Binder design against RNA polymerase subunit sigma from Gammaproteobacteria

Target sequence: MSDKEQSDEALYRLFRKGDDRAFETLYQRYRQTLYLFLLRSSHCTGDADELYQDVWSRIISAGKPFDGGSFKAYAFRIARNLIIDRYRRAHLTLVTDQESLHESVQPGKSVEEQMHDEECSERLKRYIGQLPVEQREVFLLKEEAGLTLAQIAAMIDTGRETVKSRMRYALKQLRQRLEECL

Starting minibinder sequence: MIEKIEKLAKKAKKFVKKNKNSKKIREPAIQIYMELRELFRKSGNPKEQEKIWFLLIIILLIIIKED

The predicted pose of the binder on its target:
Amino acid sequence: MSDKEQSDEALYRLFRKGDDRAFETLYQRYRQTLYLFLLRSSHCTGDADELYQDVWSRIISAGKPFDGGSFKAYAFRIARNLIIDRYRRAHLTLVTDQESLHESVQPGKSVEEQMHDEECSERLKRYIGQLPVEQREVFLLKEEAGLTLAQIAAMIDTGRETVKSRMRYALKQLRQRLEECL
Amino acid sequence: MIEKIEKLAKKAKKFVKKNKNSKKIREPAIQIYMELRELFRKSGNPKEQEKIWFLLIIILLIIIKED
């Protein structure tokens, strides 16, 4: 009974009827994964906070319910679209500012220390950011957002084999670059 | 709870390295990966969630066969 009413889709329907507790539950389920997806999909950490608020604002203010689908896929489609719009604006305005990303580099630049989880975690983040954008989005939608390859293919409007190929290539590159962490 | 997950991740890492290319090994490692994903989804602590996520990605990269 409560498991059925705890599905994301059921919570969303209750929220649309004015149930604020249902919305709070739904929000808590997605607050961290949605935020981390935005953070790792954008190269500017300051933008993640604004994008996060925009995603939820769009979900709250939607005039009609999403129809017949996964709420997760709906939410991450909104996030993806906002990232794309932000990048288009950034490329028109931002030509030179790559240095601010470098300043967030951790102090341990000389790698004589043991390869422990914090160093490898920071390297993973960096190498994800260096993936081609089409591969990075598939990787993050699959592994961070938790969407299926079929859901991703539908979201991006491409073939399922293309999504599989992008995923496989992303994983191969990450494995090669993180070999000493494995 | 994190300590248990890290122990499971280490165990899967060691097991996969010992029995490279064995299809029988990948099923247990995949199960550990799925358990890490569930814990990642349920974690309310951003630092824990980030560590869990890193571990599940490491396990995934270890168990990739080829391609």
């Amino acid at each position: 009974m409560s498991d059925k009413e705890q599905s994301d889709e059921a919570l969303y329907r209750l929220f649309r009827k004015g149930d604020d507790r249902a919305f709070e539950t739904l929000y808590q389920r997605y607050r961290q994964t949605l935020y981390l997806f935005l953070l790792r999909s954008s190269h500017c950490t300051g933008d993640a906070d604004e994008l996060y608020q925009d995603v939820w604002s769009r979900i709250i203010s939607a005039g009609k319910p999403f129809d017949g689908g996964s709420f997760k896929a709906y939410a991450f489609r909104i996030a993806r679209n906002l990232i794309i719009d932000r990048y288009r604006r950034a490329h028109l305005t931002l030509v030179t500012d790559q240095e601010s990303l470098h300043e967030s580099v951790q102090p341990g630049k000389s790698v004589e220390e043991q390869m422990h989880d914090e160093e490898c975690s920071e390297r993973l983040k960096r190498y994800i950011g260096q993936l081609p954008v089409e591969q990075r989005e598939v990787f993050l939608l699959k592994e961070e957002a938790g969407l299926t390859l079929a859901q991703i293919a539908a979201m991006i409007d491409t073939g399922r084999e293309t999504v599989k190929s992008r995923m496989r290539y992303a994983l191969k590159q990450l494995r090669q670059r993180l070999e000493e962490c494995l | 709870m994190i300590e248990k997950i890290e122990k499971l991740a280490k165990k899967a890492k060691k097991f996969v390295k010992k029995n490279k290319n064995s299809k029988k090994i990948r099923e247990p490692a995949i199960q550990i990966y799925m358990e890490l994903r569930e814990l990642f989804r349920k974690s309310g602590n951003p630092k824990e969630q980030e560590k869990i996520w890193f571990l599940l990605i490491i396990i995934l990269l270890i168990i990739i066969k080829e391609d």

All structures and outcomes here are computational predictions, not measurements.

1. Problem: The starting binder, our first reference, receives I2K and K13R in helix 1 and W53F in helix 3. Ile2 and Lys13 make little or no target contact, while Trp53 lies against target Arg40, Ile128, Phe139, Leu140 and Glu144 and hydrogen-bonds to the Glu143 backbone. How does the design compare? Solution: It is predicted to bind better and becomes the reference. Binder Arg13 forms a salt bridge with target Asp117, Phe53 settles against target Leu124, Phe139, Glu143 and Glu144, and Lys2 stays clear. The added charge pair or the smaller ring's fit could explain the gain.

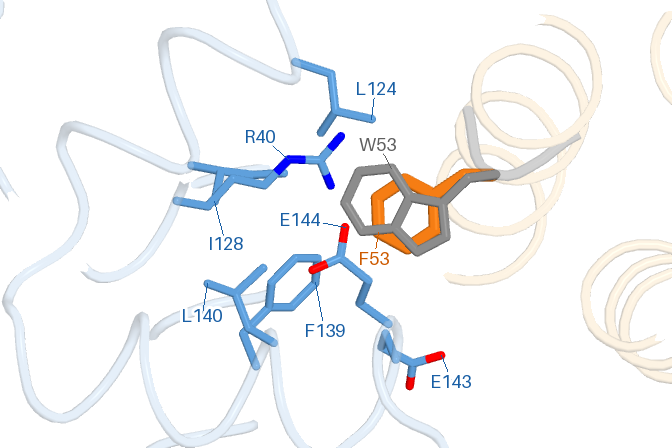
W53F near target Leu124, Phe139 and Glu143, with the old side chain gray, the new one orange and target residues blue. These views use one predicted model apiece and draw its polar contacts as dashes; the text follows the consensus of the predictions, so the two can differ.

2. Problem: What follows from R13K, R37Y in helix 2, and Q49E and F54L in helix 3? Binder Arg13 and Arg37 pair with target Asp117 and Glu143, respectively. Gln49 grazes target Gln32 and Thr33, and Phe54 covers target Asp117, Cys120, Ser121 and Leu124. Solution: These mutations are predicted to impair binding, so the reference stays. Both arginine salt bridges disappear, and Leu54 covers less surface. Binder Glu49 pairs with target Arg40 but sits near Glu144, where repulsion may add to the loss.

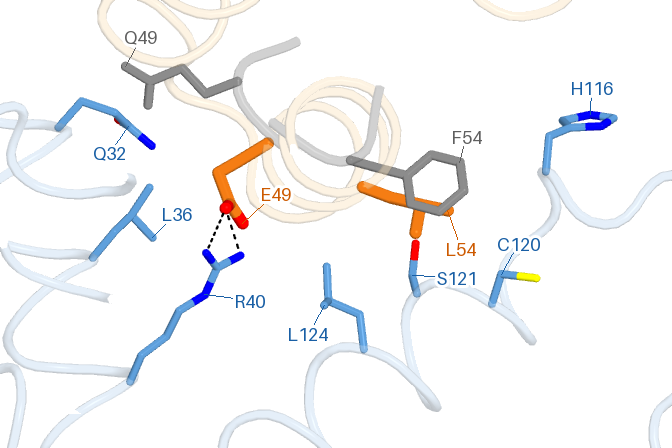
F54L and Q49E with target Arg40, Cys120 and Leu124.

3. Problem: Consider K20S in a loop, with P46L, E50D and F53A in helix 3. Binder Lys20 touches target Leu182, Pro46 touches target Gln32, Glu50 pairs with target Lys125, and Phe53 meets target Leu124 and Phe139. What happens? Solution: The design is predicted to bind far worse and is dropped. It cannot be placed reliably on the target. Removing the ring at 53 plausibly leaves a hydrophobic gap, though the other mutations may contribute.

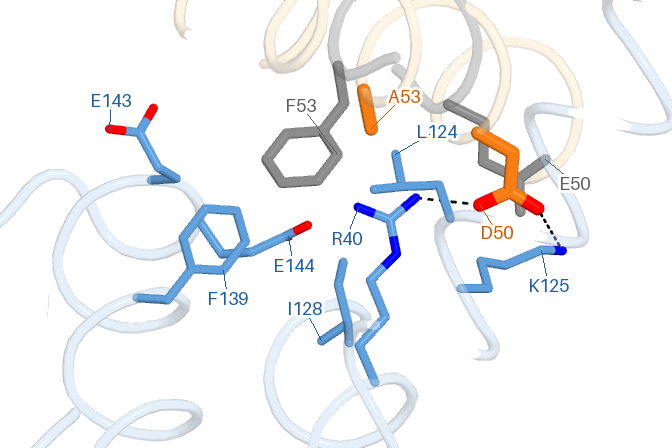
F53A and E50D with target Leu124, Lys125 and Phe139.

4. Problem: The binder receives G44K in a loop, and Q49Y and L60A in helix 3. Gly44 has no lasting target contact, Gln49 skims target Gln32 and Thr33, and Leu60 rests on target Glu143 and Leu171. What is the effect? Solution: The mutations are predicted to improve binding and are carried forward. Binder Tyr49 spans target Gln32, Thr33 and Leu36 and hydrogen-bonds to Glu144, while Lys44 and Ala60 make only light contact. Tyrosine's broad ring and polar tip probably suit this mixed surface.

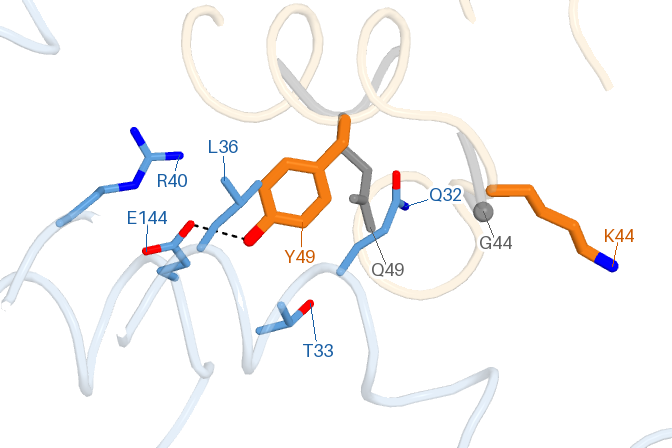
Q49Y and G44K with target Gln32, Thr33, Leu36 and Glu144.

5. Problem: How do Y33R and R37Y in helix 2, with I62M and I64L in helix 3, affect the binder? Tyr33 and Arg37 both bond to target Glu143, Ile62 touches target Leu182, and Ile64 touches target Arg168 and Leu171. Solution: Predicted binding is about the same, and the reference is kept. Binder Arg33 now supplies the salt bridge to target Glu143 and Tyr37 the hydrogen bonds, so the exchanged residues seem to compensate for each other. Met62 loses contact, while Leu64 meets target Leu171, Lys172 and Arg175.

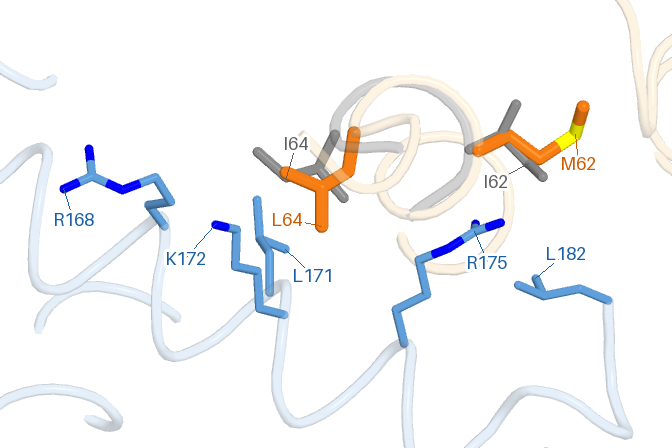
I64L and I62M with target Arg168, Leu171, Arg175 and Leu182.

6. Problem: Take Y33F, R41N and F53H. Binder Tyr33 hydrogen-bonds to target Glu143, Arg41 in helix 2 brushes target Glu5, and Phe53 nestles among target residues including Leu124, Ile128 and Phe139. How does this design fare? Solution: Predicted binding is much worse, with no dependable placement, and the design is set aside. Phe33 lacks the hydrogen-bonding hydroxyl, and His53 brings a polar ring to a partly hydrophobic site. Either could be costly.

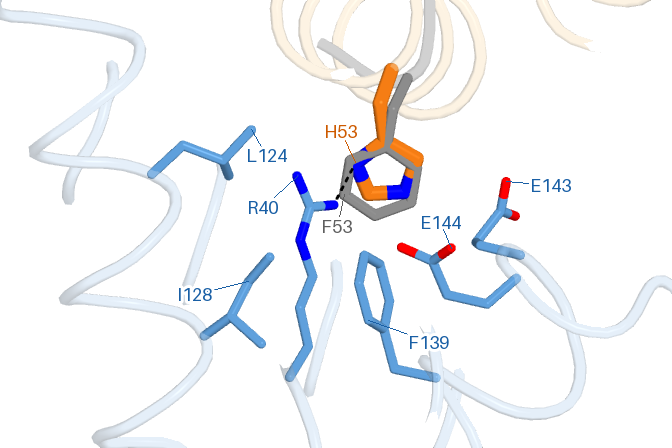
F53H with target Leu124, Ile128 and Phe139.

7. Problem: R13K accompanies F54Y, I57V and L61I in helix 3. Binder Arg13 pairs with target Asp117, and Phe54 lies on target Asp117, Cys120 and Ser121. Ile57 meets target Leu124, Phe139 and Glu143, and Leu61 lines the target from Leu171 to Leu182. What changes? Solution: The mutations are predicted to leave binding essentially unchanged and are not adopted. Binder Lys13 keeps the salt bridge this time, and Tyr54 covers target Cys120, Ser121 and Leu124. Val57 and Ile61 touch less, but these conservative substitutions apparently preserve enough.

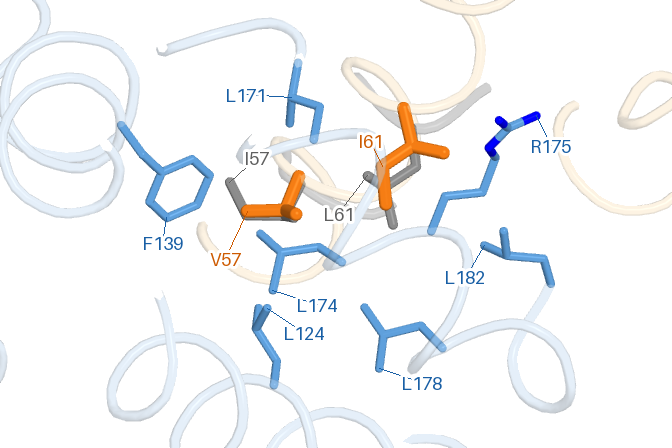
L61I and I57V with target Leu124, Phe139, Leu174 and Arg175.

8. Problem: What do K17Q, Y33W, E50L and I57Y do? Lys17 in binder helix 1 pairs with target Glu113, Tyr33 bonds to target Glu143, Glu50 pairs with target Arg40, and Ile57 sits against target Leu124 and Phe139. Solution: They are predicted to impair binding severely and are discarded. No trustworthy complex emerges. The residues behind both salt bridges are gone, and tyrosine may be too bulky for position 57.

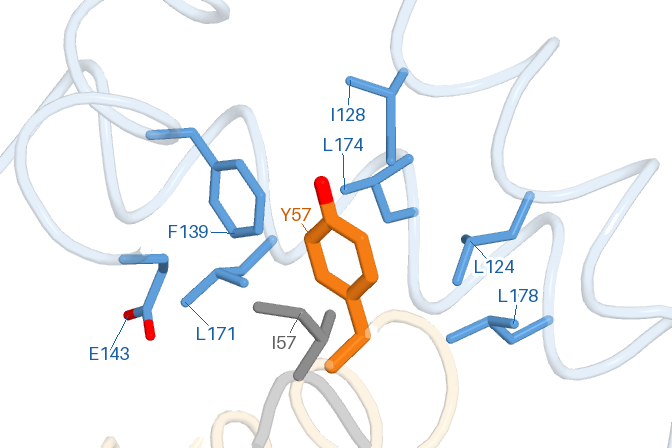
I57Y with target Leu124, Phe139 and Glu143.

9. Problem: The next design carries V16W, K20E, L61I and K65M. Val16 in binder helix 1 and Lys20 touch target Leu182, Leu61 runs along target Leu171 to Leu182, and Lys65 in helix 3 leans on target Arg175. How does it compare? Solution: This design is predicted to bind better and takes over as the reference. Binder Trp16 spreads across target Arg175, Leu178, Glu179 and Leu182. Ile61 keeps target Leu171, Leu174 and Arg175, Met65 stays on Arg175, and Glu20 loses contact. The tryptophan may help by covering the leucines that position 61 no longer reaches.

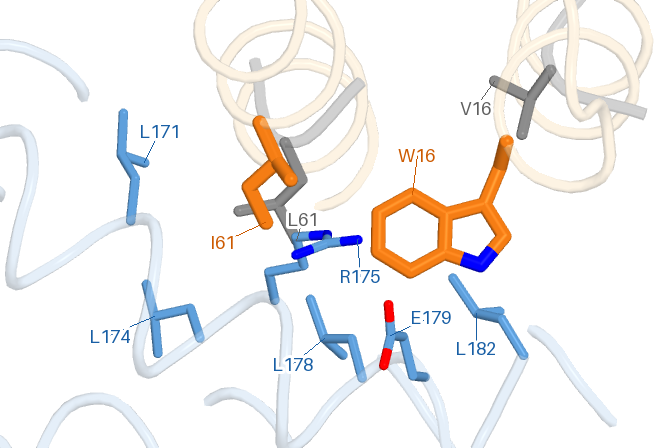
L61I and V16W with target Leu171, Arg175, Leu178 and Leu182.

10. Problem: Apply Y33A, K44E, P46E and I61M. Binder Tyr33 bonds to target Glu143, Lys44 and Pro46 graze target Gln32, and Ile61 contacts target Leu171, Leu174 and Arg175. What results? Solution: The mutations are predicted to impair binding, leaving the reference in place. Binder Ala33 no longer reaches the target, and Trp16 loses target Leu178 and Glu179. Met61 keeps the same partners, and Glu46 gains a salt bridge to target Lys125, apparently too little to offset the losses.

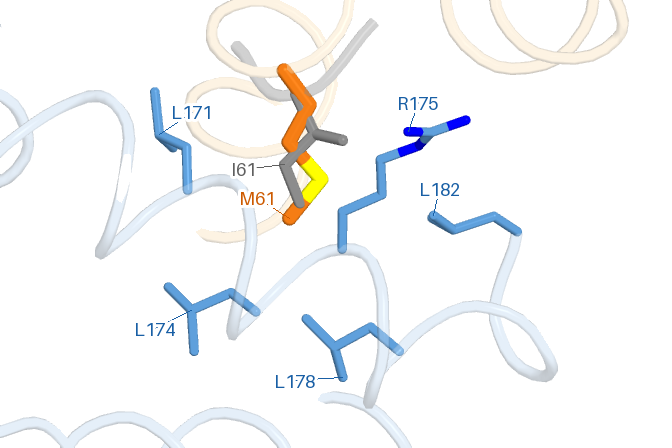
I61M with target Leu171, Leu174 and Arg175.

11. Problem: What is the effect of R37E, Y49F and E50G? Binder Arg37 pairs with target Glu143, Tyr49 spans target Gln32, Thr33 and Leu36 and bonds to Glu144, and Glu50 pairs with target Arg40. Solution: The design is predicted to bind far worse and is not kept. Both salt bridges and the tyrosine's hydrogen bond vanish, and binder Phe49 retains only target Leu36. This suggests that the polar contacts matter collectively, although glycine may also destabilize helix 3.

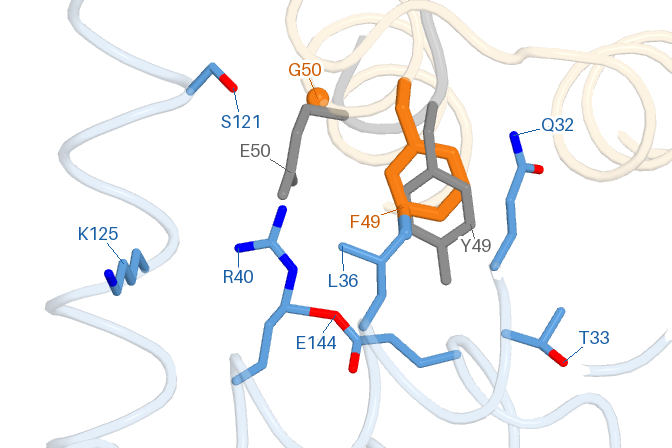
Y49F and E50G with target Leu36, Arg40 and Glu144.

12. Problem: Y33H is combined with P46Y, Y49H and L56K in helix 3. Binder Tyr33 and Tyr49 hydrogen-bond to target Glu143 and Glu144, respectively, while Pro46 skims target Gln32 and Leu56 skims Glu143. How does the design fare? Solution: Predicted binding is worse, so the reference stands. Binder His49 still bonds to target Glu144, Tyr46 bonds to target Lys125, and Lys56 pairs with target Glu143. However, binder Arg37 loses its bonds to that glutamate and His33 hardly reaches it, so the lysine may merely displace better partners.

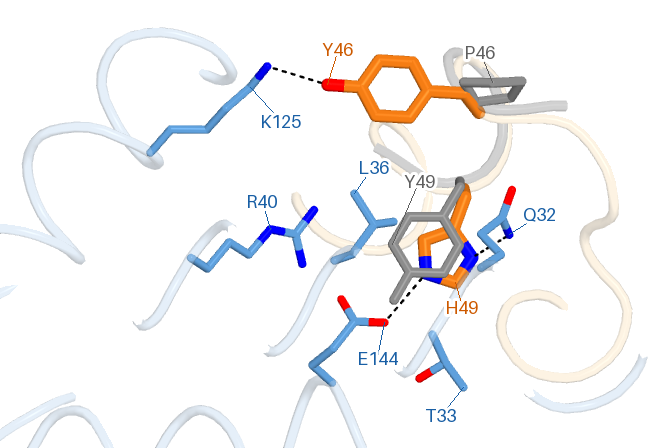
Y49H and P46Y with target Gln32, Leu36, Lys125 and Glu144.

13. Problem: Consider K44H, Y49L and I61Q. Binder Lys44 brushes target Gln32, Tyr49 lies on target Leu36 and bonds to Glu144, and Ile61 rests on target Leu171, Leu174 and Arg175. What happens? Solution: These mutations are predicted to impair binding greatly and are dropped. The binder's position becomes uncertain. Leucine lacks the ring and hydroxyl at 49, and glutamine at 61 would put a polar group against the target's leucines, both plausible penalties.

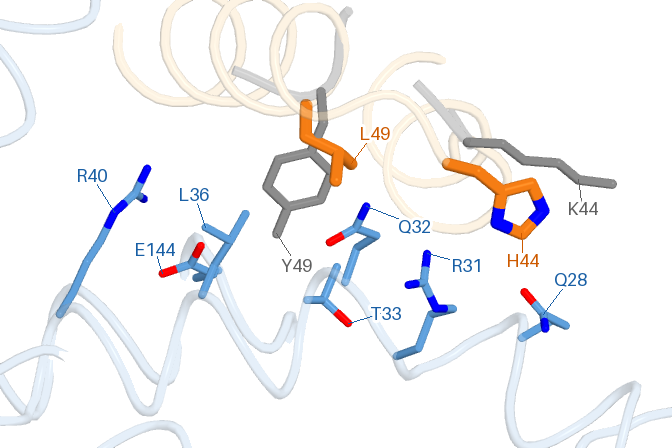
Y49L and K44H with target Gln32, Leu36 and Glu144.

14. Problem: How do K7R, S43V, I57T and I64E compare with the reference? Lys7 in binder helix 1 has no stable target contact, and loop residue Ser43 bonds through its backbone to target Gln32. Ile57 touches target Leu124 and Phe139, and Ile64 touches target Arg168 and Leu171. Solution: They are predicted to improve binding, giving a new reference. Binder Glu64 keeps its neighbors and adds a salt bridge to target Arg168, while Arg7, Val43 and Thr57 match their predecessors' contacts. The charge pair is the likeliest contributor, though it is not tested alone.

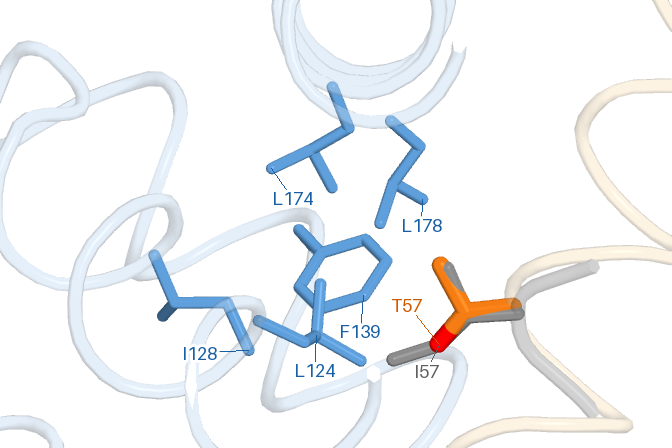
I57T with target Leu124 and Phe139.

15. Problem: The binder receives Y33E, K44E, Y49N and E50Y. Tyr33 bonds to target Lys142 and Glu143, Lys44 grazes target Gln32, Tyr49 stretches from target Gln32 to Glu144, and Glu50 pairs with target Arg40. What follows? Solution: The design is predicted to bind worse and is set aside. Binder Glu33 faces the like charge of target Glu143, and Asn49 reaches only Gln32. Tyr50 touches target Leu36 and Lys125 but cannot form the salt bridge. Repulsion and lost bonds probably both count.

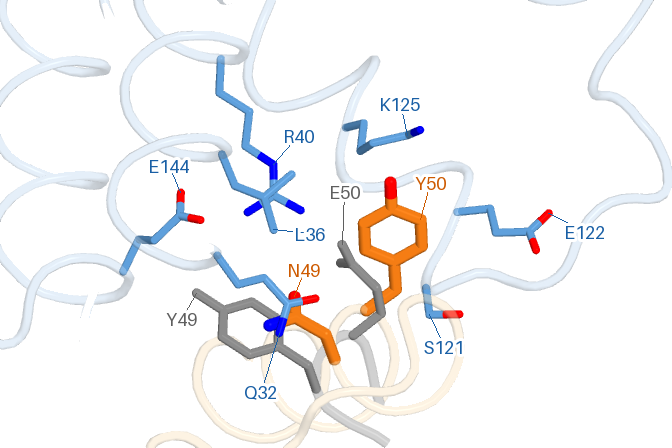
Y49N and E50Y with target Gln32, Leu36, Arg40 and Lys125.

16. Problem: Take W16M, R37H, T57L and I61W. Binder Trp16 covers target Arg175, Leu178, Glu179 and Leu182, and Arg37 pairs with target Glu143. Thr57 meets target Leu124 and Phe139, and Ile61 meets target Leu171, Leu174 and Arg175. What is the result? Solution: Predicted binding is much worse, and the reference remains. Binder Trp61 extends to target Leu178 and Leu182, and Leu57 keeps the same neighbors. Yet Met16 loses contact, His37 forms no salt bridge, and Tyr33 loses target Glu143. Extra bulk at 61 seemingly cannot repay those losses.

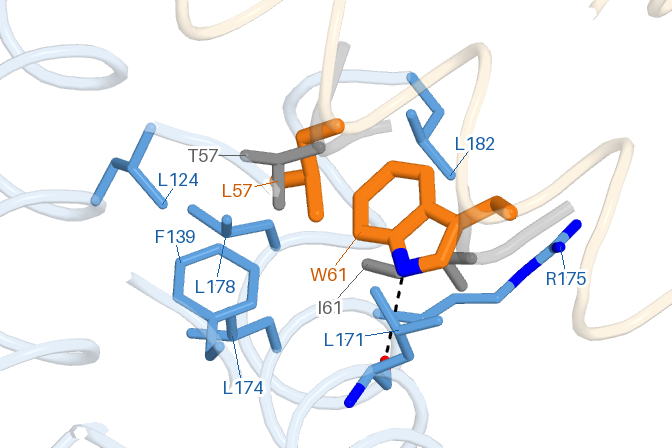
I61W and T57L with target Leu124, Leu171, Leu178 and Leu182.

17. Problem: What do F53I, L56N and D67N do? Binder Phe53 contacts target Arg40, Leu124, Ile128, Phe139, Glu143 and Glu144, Leu56 brushes Glu143, and terminal Asp67 lies clear of the target. Solution: They are predicted to impair binding and are not retained. Binder Ile53 touches only target Glu144, and Tyr49 loses its hydrogen bond there, although Asn56 gains one to target Glu143. A branched aliphatic side chain probably cannot fill the ring's space.

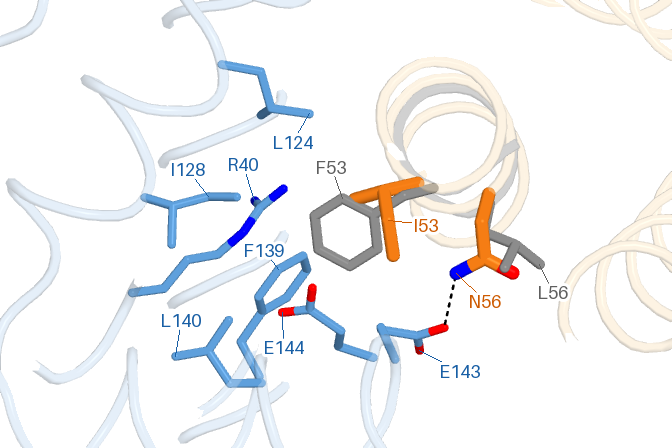
F53I and L56N with target Leu124, Phe139, Glu143 and Glu144.

18. Problem: Apply R13W, R37K and E50F. Binder Arg13, Arg37 and Glu50 form salt bridges with target Asp117, Glu143 and Arg40, respectively. How does the design compare? Solution: It is predicted to bind far worse and is discarded. The binder adopts a different pose, with Trp13 on target Arg175, Leu178, Glu179 and Leu182, Phe50 on target Cys120, Ser121 and Leu124, and Lys37 out of contact. The lost charge pairs may have helped fix its orientation.

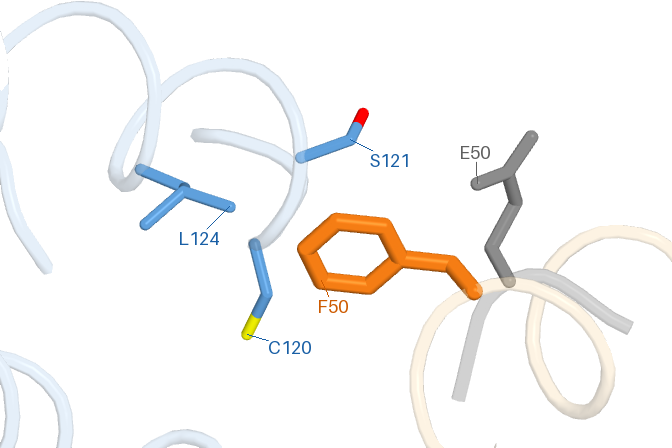
E50F with target Cys120, Ser121 and Leu124, the old binder laid onto the new pose.

The best overall is design 14, which accumulates the mutations of designs 1, 4, 9 and 14. It has a confidently modelled interface and is predicted to bind far better than the starting binder.

Final sequence: MKEKIERLAKKARKFWKKNENSKKIREPAIQIYMELRELFRKVKNPKEYEKIFFLLTIIAIIIEMED

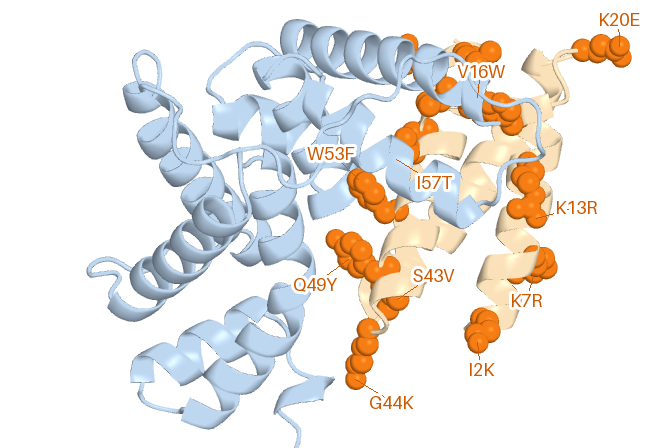
The final complex, with the target pale blue, the binder pale orange and side chains that differ from the start as orange spheres.

Because mutations come in groups, preferences at single positions are inferences. The predictions favor an interface carried by binder helix 3, with phenylalanine at 53 against target Leu124, Ile128 and Phe139, an aromatic ring at 54 over target Cys120 and Ser121, and a compact, branched residue at 57. Isoleucine or leucine at 61 suits target Leu171 and Leu174, and tryptophan at 16 extends coverage to target Leu178 and Leu182.

Around this core, the predictions favor matched polar partners: binder Tyr49 for target Glu144, Glu50 for target Arg40, Glu64 for target Arg168, and a positive residue at 13 for target Asp117. Target Glu143 is well served by tyrosine and arginine at binder positions 33 and 37, in either order. The predictions argue against small, polar or aliphatic residues at 53, a large ring at 57, acids facing target Glu143 or Glu144, replacing Tyr49 or Glu50, and trading salt bridges for hydrophobic bulk.